The target is an FHA domain-containing protein from Alphaproteobacteria.

Target sequence: MGLSRIVLRLARNPGYPQGDDRRGYVIVAPLGHDGKIDVEQWRRHRELCTVIRFDPDPDMRADGVLTHRGSHWRFHYDEAHEGPDEGGYHLQDHVFRPGEYVTINDHGVTSLTFIVSEVTRYRPPPT

Starting nanobody, numbered sequentially along the chain: QVQLVESGGGLVQPGGSLRLSCAASGFTFSISSMTWVRQAPGKGPEWIATIFTADFILYDDSTKGRFTISRDNAKNTLYLQMTSLKPEDTALYYCAKAYRRGGRVIILNPKYRGPGTQVTVSS

Structure prediction before any mutation:
Amino acid sequence: MGLSRIVLRLARNPGYPQGDDRRGYVIVAPLGHDGKIDVEQWRRHRELCTVIRFDPDPDMRADGVLTHRGSHWRFHYDEAHEGPDEGGYHLQDHVFRPGEYVTINDHGVTSLTFIVSEVTRYRPPPT
Amino acid sequence: QVQLVESGGGLVQPGGSLRLSCAASGFTFSISSMTWVRQAPGKGPEWIATIFTADFILYDDSTKGRFTISRDNAKNTLYLQMTSLKPEDTALYYCAKAYRRGGRVIILNPKYRGPGTQVTVSS
Repeated sequence: MGLSRIVLRLARNPGYPQGDDRRGYVIVAPLGHDGKIDVEQWRRHRELCTVIRFDPDPDMRADGVLTHRGSHWRFHYDEAHEGPDEGGYHLQDHVFRPGEYVTINDHGVTSLTFIVSEVTRYRPPPT
Repeated sequence: QVQLVESGGGLVQPGGSLRLSCAASGFTFSISSMTWVRQAPGKGPEWIATIFTADFILYDDSTKGRFTISRDNAKNTLYLQMTSLKPEDTALYYCAKAYRRGGRVIILNPKYRGPGTQVTVSS
């Protein structure tokens, strides 16, 4: 089983003319040889495929799981299912290699672009 | 249901050290993010640190370098190692499982935090 730890950091965007390395995501997901998330491997290891949103403001931080719906990847942070999932992006359009750019859409509010800063192999702790 | 119980607080002199523990049950600890928060009398809650999954940790700037968050997944226990304690660190310290509502973390919801352990730093 090959899980990767992917770190995304906020790139240049409106309101962030220099980006912001203190804002971003840490994603644990299985990557194929093409650097895209492997849907079959994700399905087999769903509970291990986590997502973290990090931010200098503690109220903007979140953790949850990576979900797949209608050919889109989403971040699901609400274990009580009380709010909408964040983000939507196509698997085909996003390669997770250092230096690549990833766009995350927050339910039609705005799209923000992140840069992949790190991709490393990940061994999850035993459950 | 989530159950969290903090321990290890007490009275300590300035410059001293304490290690807080948080025993967790009612959820899968090893894949959950865990947070330490403190609250002094008459003040709002103050976030200290979060230990996420995937070996990722964040600290508040005011305690960075003095406080270390850690976890033992085999024991379902969260820790906060505090050093170089100051009178300003006097507070009730809570551990919390992150809980989101509408994209926000609700860090003082009693359903997702323990009753707290008192730390008093005084001469």

All structures here are computed, as is every verdict on whether an edit strengthens binding, weakens it or leaves it alone; nothing is measured.

## Candidate 1: A98F

What happens when A98F puts an aromatic ring into the binder's CDR3?

Prediction: affinity increases greatly. The starting design has no reliable placement on the target, whereas this candidate settles with F98 against the target's R61, A62 and D63, where a loop runs into a strand. A phenyl ring can cover A62 and the nonpolar parts of its charged neighbours, probably supplying an anchor that alanine is too small to offer. This candidate becomes the incumbent, the design on which the next edit is made.

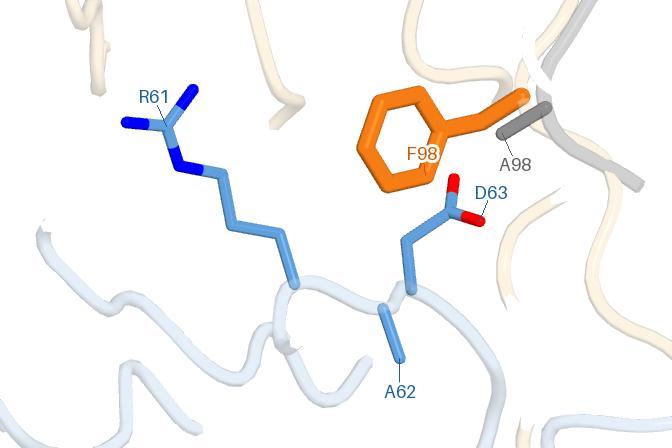
A98F beside target R61, A62 and D63, with the old side chain in gray, the new one in orange and target residues in blue. The close-ups each come from a single predicted structure, whose polar contacts are dashed; only those that persist from model to model count as bonds in the text.

## Candidate 2: L58K

How does the binder respond to a positive charge in CDR2, through L58K?

Prediction: there is a large decrease in affinity. L58 rests against the target's R61, but with lysine the binder no longer finds a convincing pose. The likely reason is that a hydrophobic contact gives way to repulsion between positive side chains. The incumbent keeps L58.

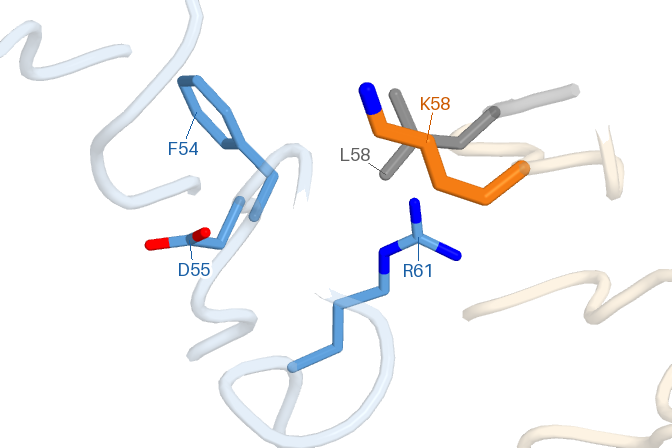
L58K with target F54, D55 and R61.

## Candidate 3: F52W

What does F52W, a larger aromatic in CDR2, do?

Prediction: affinity decreases sharply. Both rings contact the target's I52 and R61, so the extra bulk finds no new partner, while the binder's V105 loses its contact with target D59. Tryptophan may crowd the site enough to disturb CDR3. F52 stays.

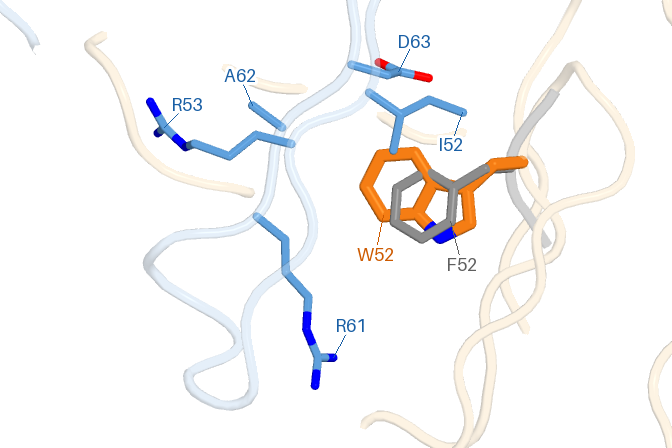
F52W among target I52, R53, R61, A62 and D63.

## Candidate 4: I107L

Does it matter if I107L moves the branch point of a CDR3 side chain?

Prediction: affinity increases. Neither residue makes a lasting contact with the target, and the differences lie elsewhere. The binder's R100 gains a hydrogen bond to the backbone of target D59, and the backbone of binder V105 also bonds to D59. Binder T53 settles against target T50, while binder A54 loses a backbone hydrogen bond to target Y122.

Leucine may act indirectly, helping CDR3 sit against the short helix that carries D59. The incumbent now has A98F and I107L.

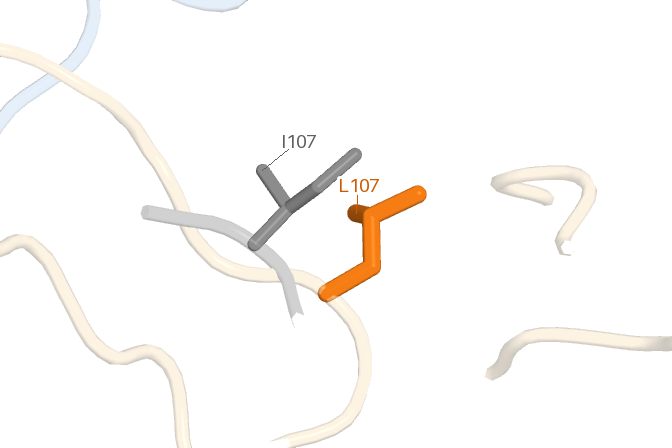
I107L, with no target residue near enough to draw.

## Candidate 5: T53I

What comes of trading a CDR2 hydroxyl for more hydrocarbon with T53I?

Prediction: affinity is about the same. T53 touches and hydrogen-bonds to the target's T50. Isoleucine gives up the bond but lies against both T50 and target I52. Meanwhile, binder R104 gains a salt bridge to target D59, and binder F56 loses contact with I52. The gains and losses seem to cancel, and the edit is not kept.

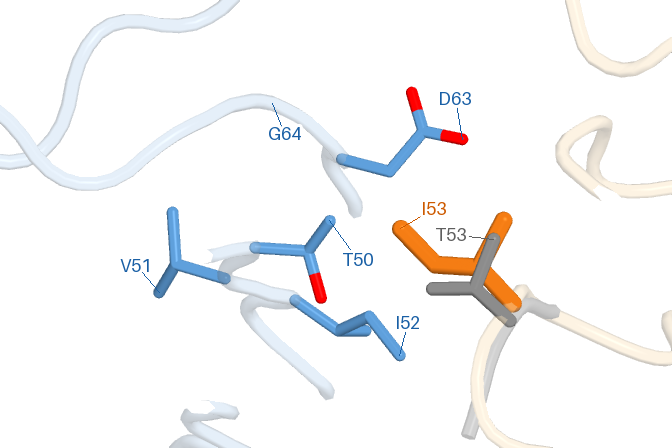
T53I with target T50, V51, I52, D63 and G64.

## Candidate 6: G102P

How does G102P, which restricts the CDR3 backbone, affect binding?

Prediction: a decrease in affinity follows. G102 has no persistent partner, and proline only grazes the target's R53 and Y77. Binder R100 gains a salt bridge to target E79, and A54 regains its backbone bond to target Y122, but binder T53 and N73 let go of target T50 and P125, respectively.

These mixed changes do not clearly explain the result. Perhaps the loop needs a shape that proline's ring makes difficult. The incumbent stands.

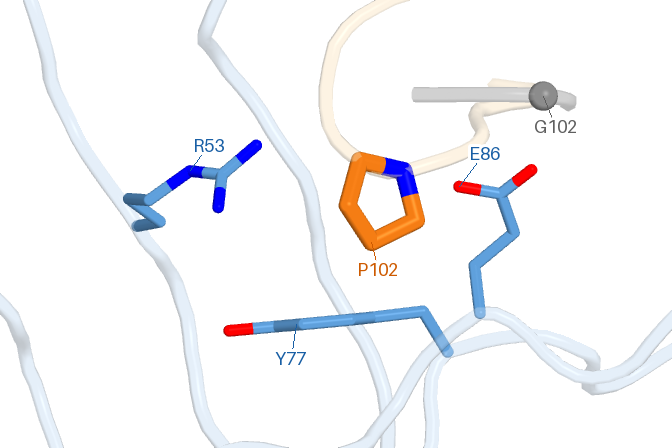
G102P near target R53, Y77 and E86, with the old binder laid onto the new pose.

## Candidate 7: S30H

What does a bigger polar side chain in CDR1, S30H, bring?

Prediction: affinity holds roughly steady. Serine sits against the target's P125, and histidine keeps that contact while also reaching T127. That residue ends the target chain and may be too mobile to reward the extra reach. S30 is retained.

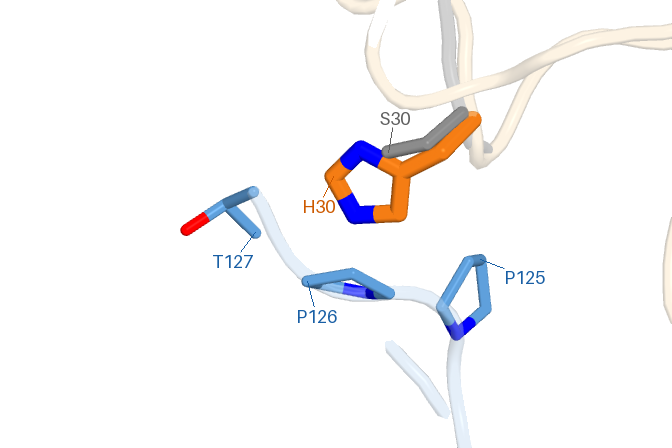
S30H alongside target P125, P126 and T127.

## Candidate 8: K111E

What if K111E reverses a charge late in CDR3?

Prediction: there is no appreciable change in affinity. Neither lysine nor glutamate engages the target consistently, which probably explains the indifference to charge. Binder T53 stops nestling against target T50, at no evident cost. The incumbent is unchanged.

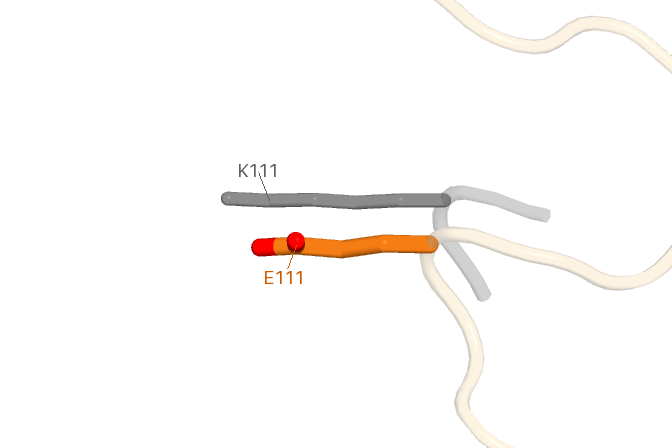
K111E, with no target residue within drawing range.

## Candidate 9: T28S

What is the effect of removing a methyl group from CDR1 with T28S?

Prediction: affinity stays about level. Position 28 has no stable target contact with either side chain. Close contacts from binder T53 to target T50 and from binder N73 to target P125 disappear, suggesting that neither contributes much. The edit is set aside.

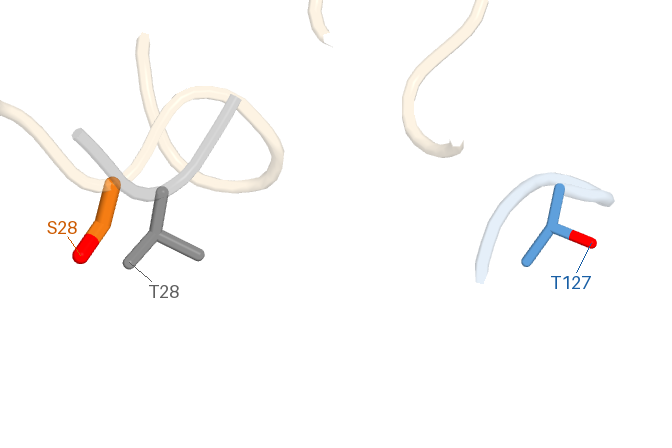
T28S near target T127.

## Candidate 10: R104E

How does the CDR3 charge reversal R104E fare?

Prediction: affinity is essentially unchanged. R104 leans on the target's D59, whereas glutamate has no regular partner. Binder T53 also parts from target T50, and binder R101 loses its salt bridge with target E82. Placing an acid near an aspartate might be expected to hurt, and the contacts do not explain why these losses are tolerated. R104 remains.

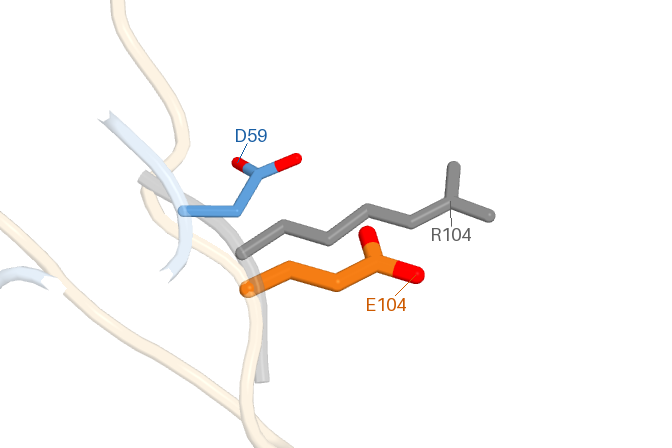
R104E next to target D59.

## Candidate 11: I31S

What happens when I31S makes a hydrophobic CDR1 residue small and polar?

Prediction: the edit increases affinity. I31 merely brushes the target's T127, and serine holds no lasting contact. Elsewhere, the backbone of binder D55 gains a hydrogen bond to target R5, while binder T53 and N73 release target T50 and P125.

Removing bulk may let CDR2 settle closer to the strand bearing R5. I31S joins A98F and I107L in the new incumbent.

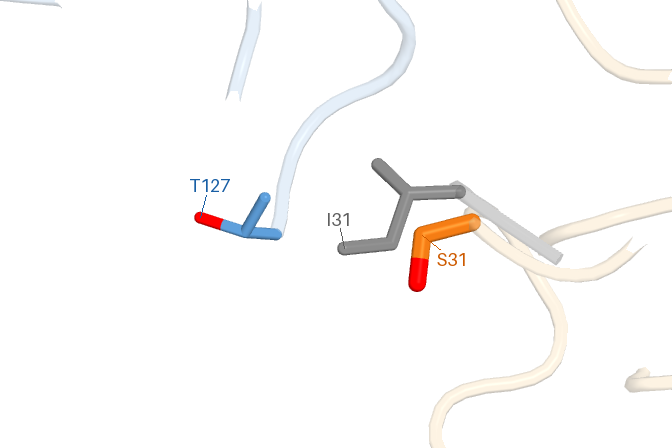
I31S near target T127.

## Candidate 12: F98E

How does an acid compare with the ring in CDR3 when the edit is F98E?

Prediction: affinity decreases. Glutamate forms a salt bridge with the target's R61, replacing the ring's broad contact across R61, A62 and D63, and the pose shifts. Binder W47 now meets target P56, binder T50 bonds to R61, and binder F52 meets target F54.

In exchange, binder S33 loses its hydrogen bond to D63, and binder F56 and L58 come away from target I52 and R61, respectively. Together with the alanine comparison, this suggests that covering this patch matters more than pairing with its positive charge. F98 stays.

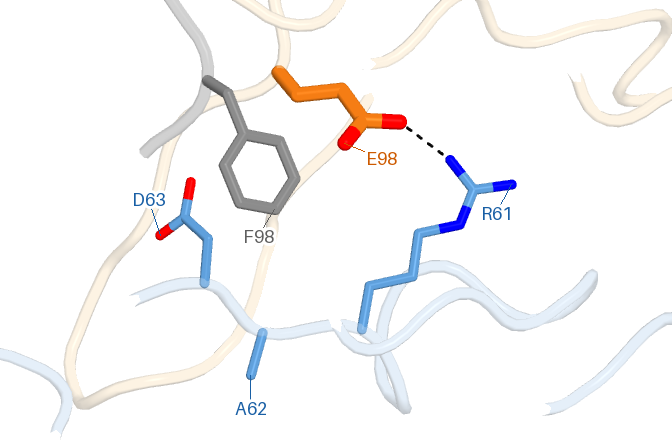
F98E facing target R61, A62 and D63.

## Candidate 13: F52W

What does F52W do in CDR2 now that I107L and I31S are present?

Prediction: affinity again decreases. In this incumbent, F52 contacts only the target's I52, while tryptophan also reaches R61 and D63. The added contacts do not account for the decline, but losses in both backgrounds suggest that the larger ring fits this space less comfortably. The incumbent keeps phenylalanine.

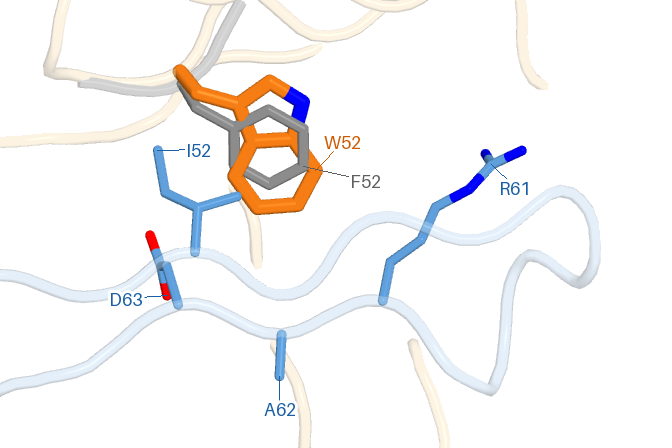
F52W with target I52, R61, A62 and D63.

## Candidate 14: G102R

What does G102R achieve by adding a long, positive side chain to CDR3?

Prediction: affinity hardly moves. Glycine here just skims the target's E79, and arginine forms no durable contact despite its complementary charge. Since arginine is tolerated, the earlier trouble with proline probably reflects backbone restriction more than a strict need for glycine. The edit is not carried forward.

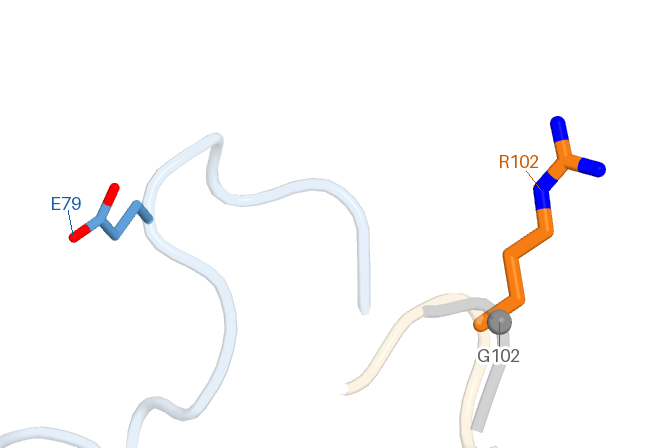
G102R near target E79.

## Candidate 15: A54E

What follows when A54E places a longer, acidic side chain in CDR2?

Prediction: affinity decreases steeply. A54 tucks against the target's Y122 and hydrogen-bonds through its backbone to target R5. With glutamate, no dependable binding pose emerges. An acid could in principle pair with R5, but the space probably cannot accommodate a long, charged group. A54 is kept.

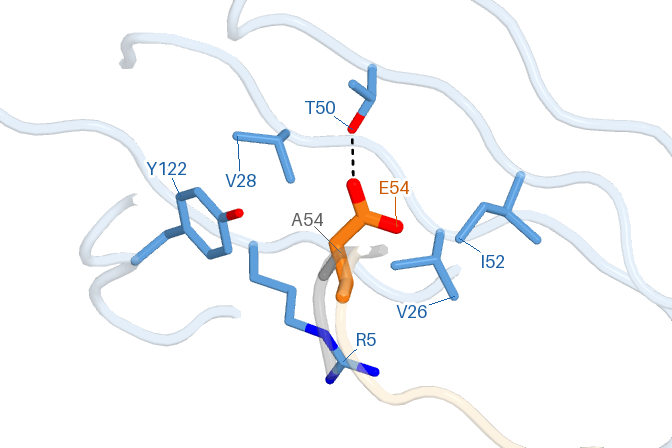
A54E amid target R5, V26, V28, T50, I52 and Y122.

## The resulting design

The best design is candidate 11, carrying I31S, A98F and I107L. Its predicted affinity is far higher than that of the start, and its interface is modelled with confidence.

Final sequence: QVQLVESGGGLVQPGGSLRLSCAASGFTFSSSSMTWVRQAPGKGPEWIATIFTADFILYDDSTKGRFTISRDNAKNTLYLQMTSLKPEDTALYYCAKFYRRGGRVILLNPKYRGPGTQVTVSS

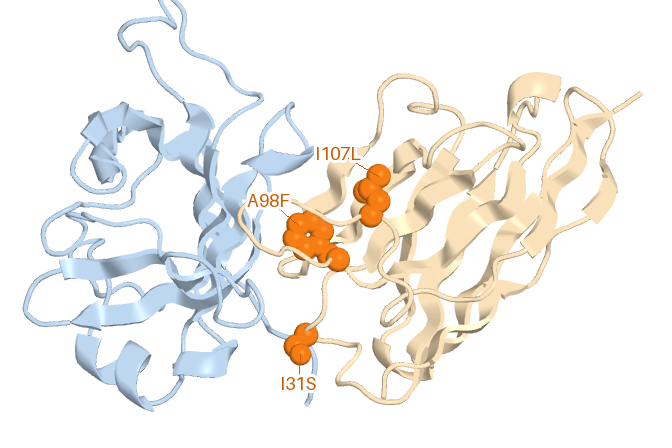
The final complex, with the target in pale blue, the binder in pale orange and the side chains from I31S, A98F and I107L as orange spheres.

## What this target wants

Above all, the predictions favor covering the target's R61, A62 and D63. Phenylalanine at binder position 98 spans this patch, supported by hydrophobic W47 and L58 against R61 and a hydrogen bond from S33 to D63. In CDR2, they favor phenylalanine at 52 against target I52 and a small alanine at 54 against target Y122. Nearby, binder F56 covers target V26, I52 and F54, while the backbones of A54 and D55 bond to target R5.

CDR3 adds polar contacts. Binder R100 bonds to the backbone of target D59 and R61 and pairs with target E79, despite lying near the target's positive R53, and the backbone of binder V105 bonds to D59. The contacts from binder R101 to target E82 and from R104 to D59 appear more dispensable. Leucine at binder position 107 and serine at 31 are favored without steadily touching the target, so residues outside the interface deserve attention too.

The edits to avoid, according to the predictions, are lysine at binder position 58, glutamate at 54 or 98, tryptophan at 52 and proline at 102. Good fit in the core seems to count for more than extra bulk or an added charge pair.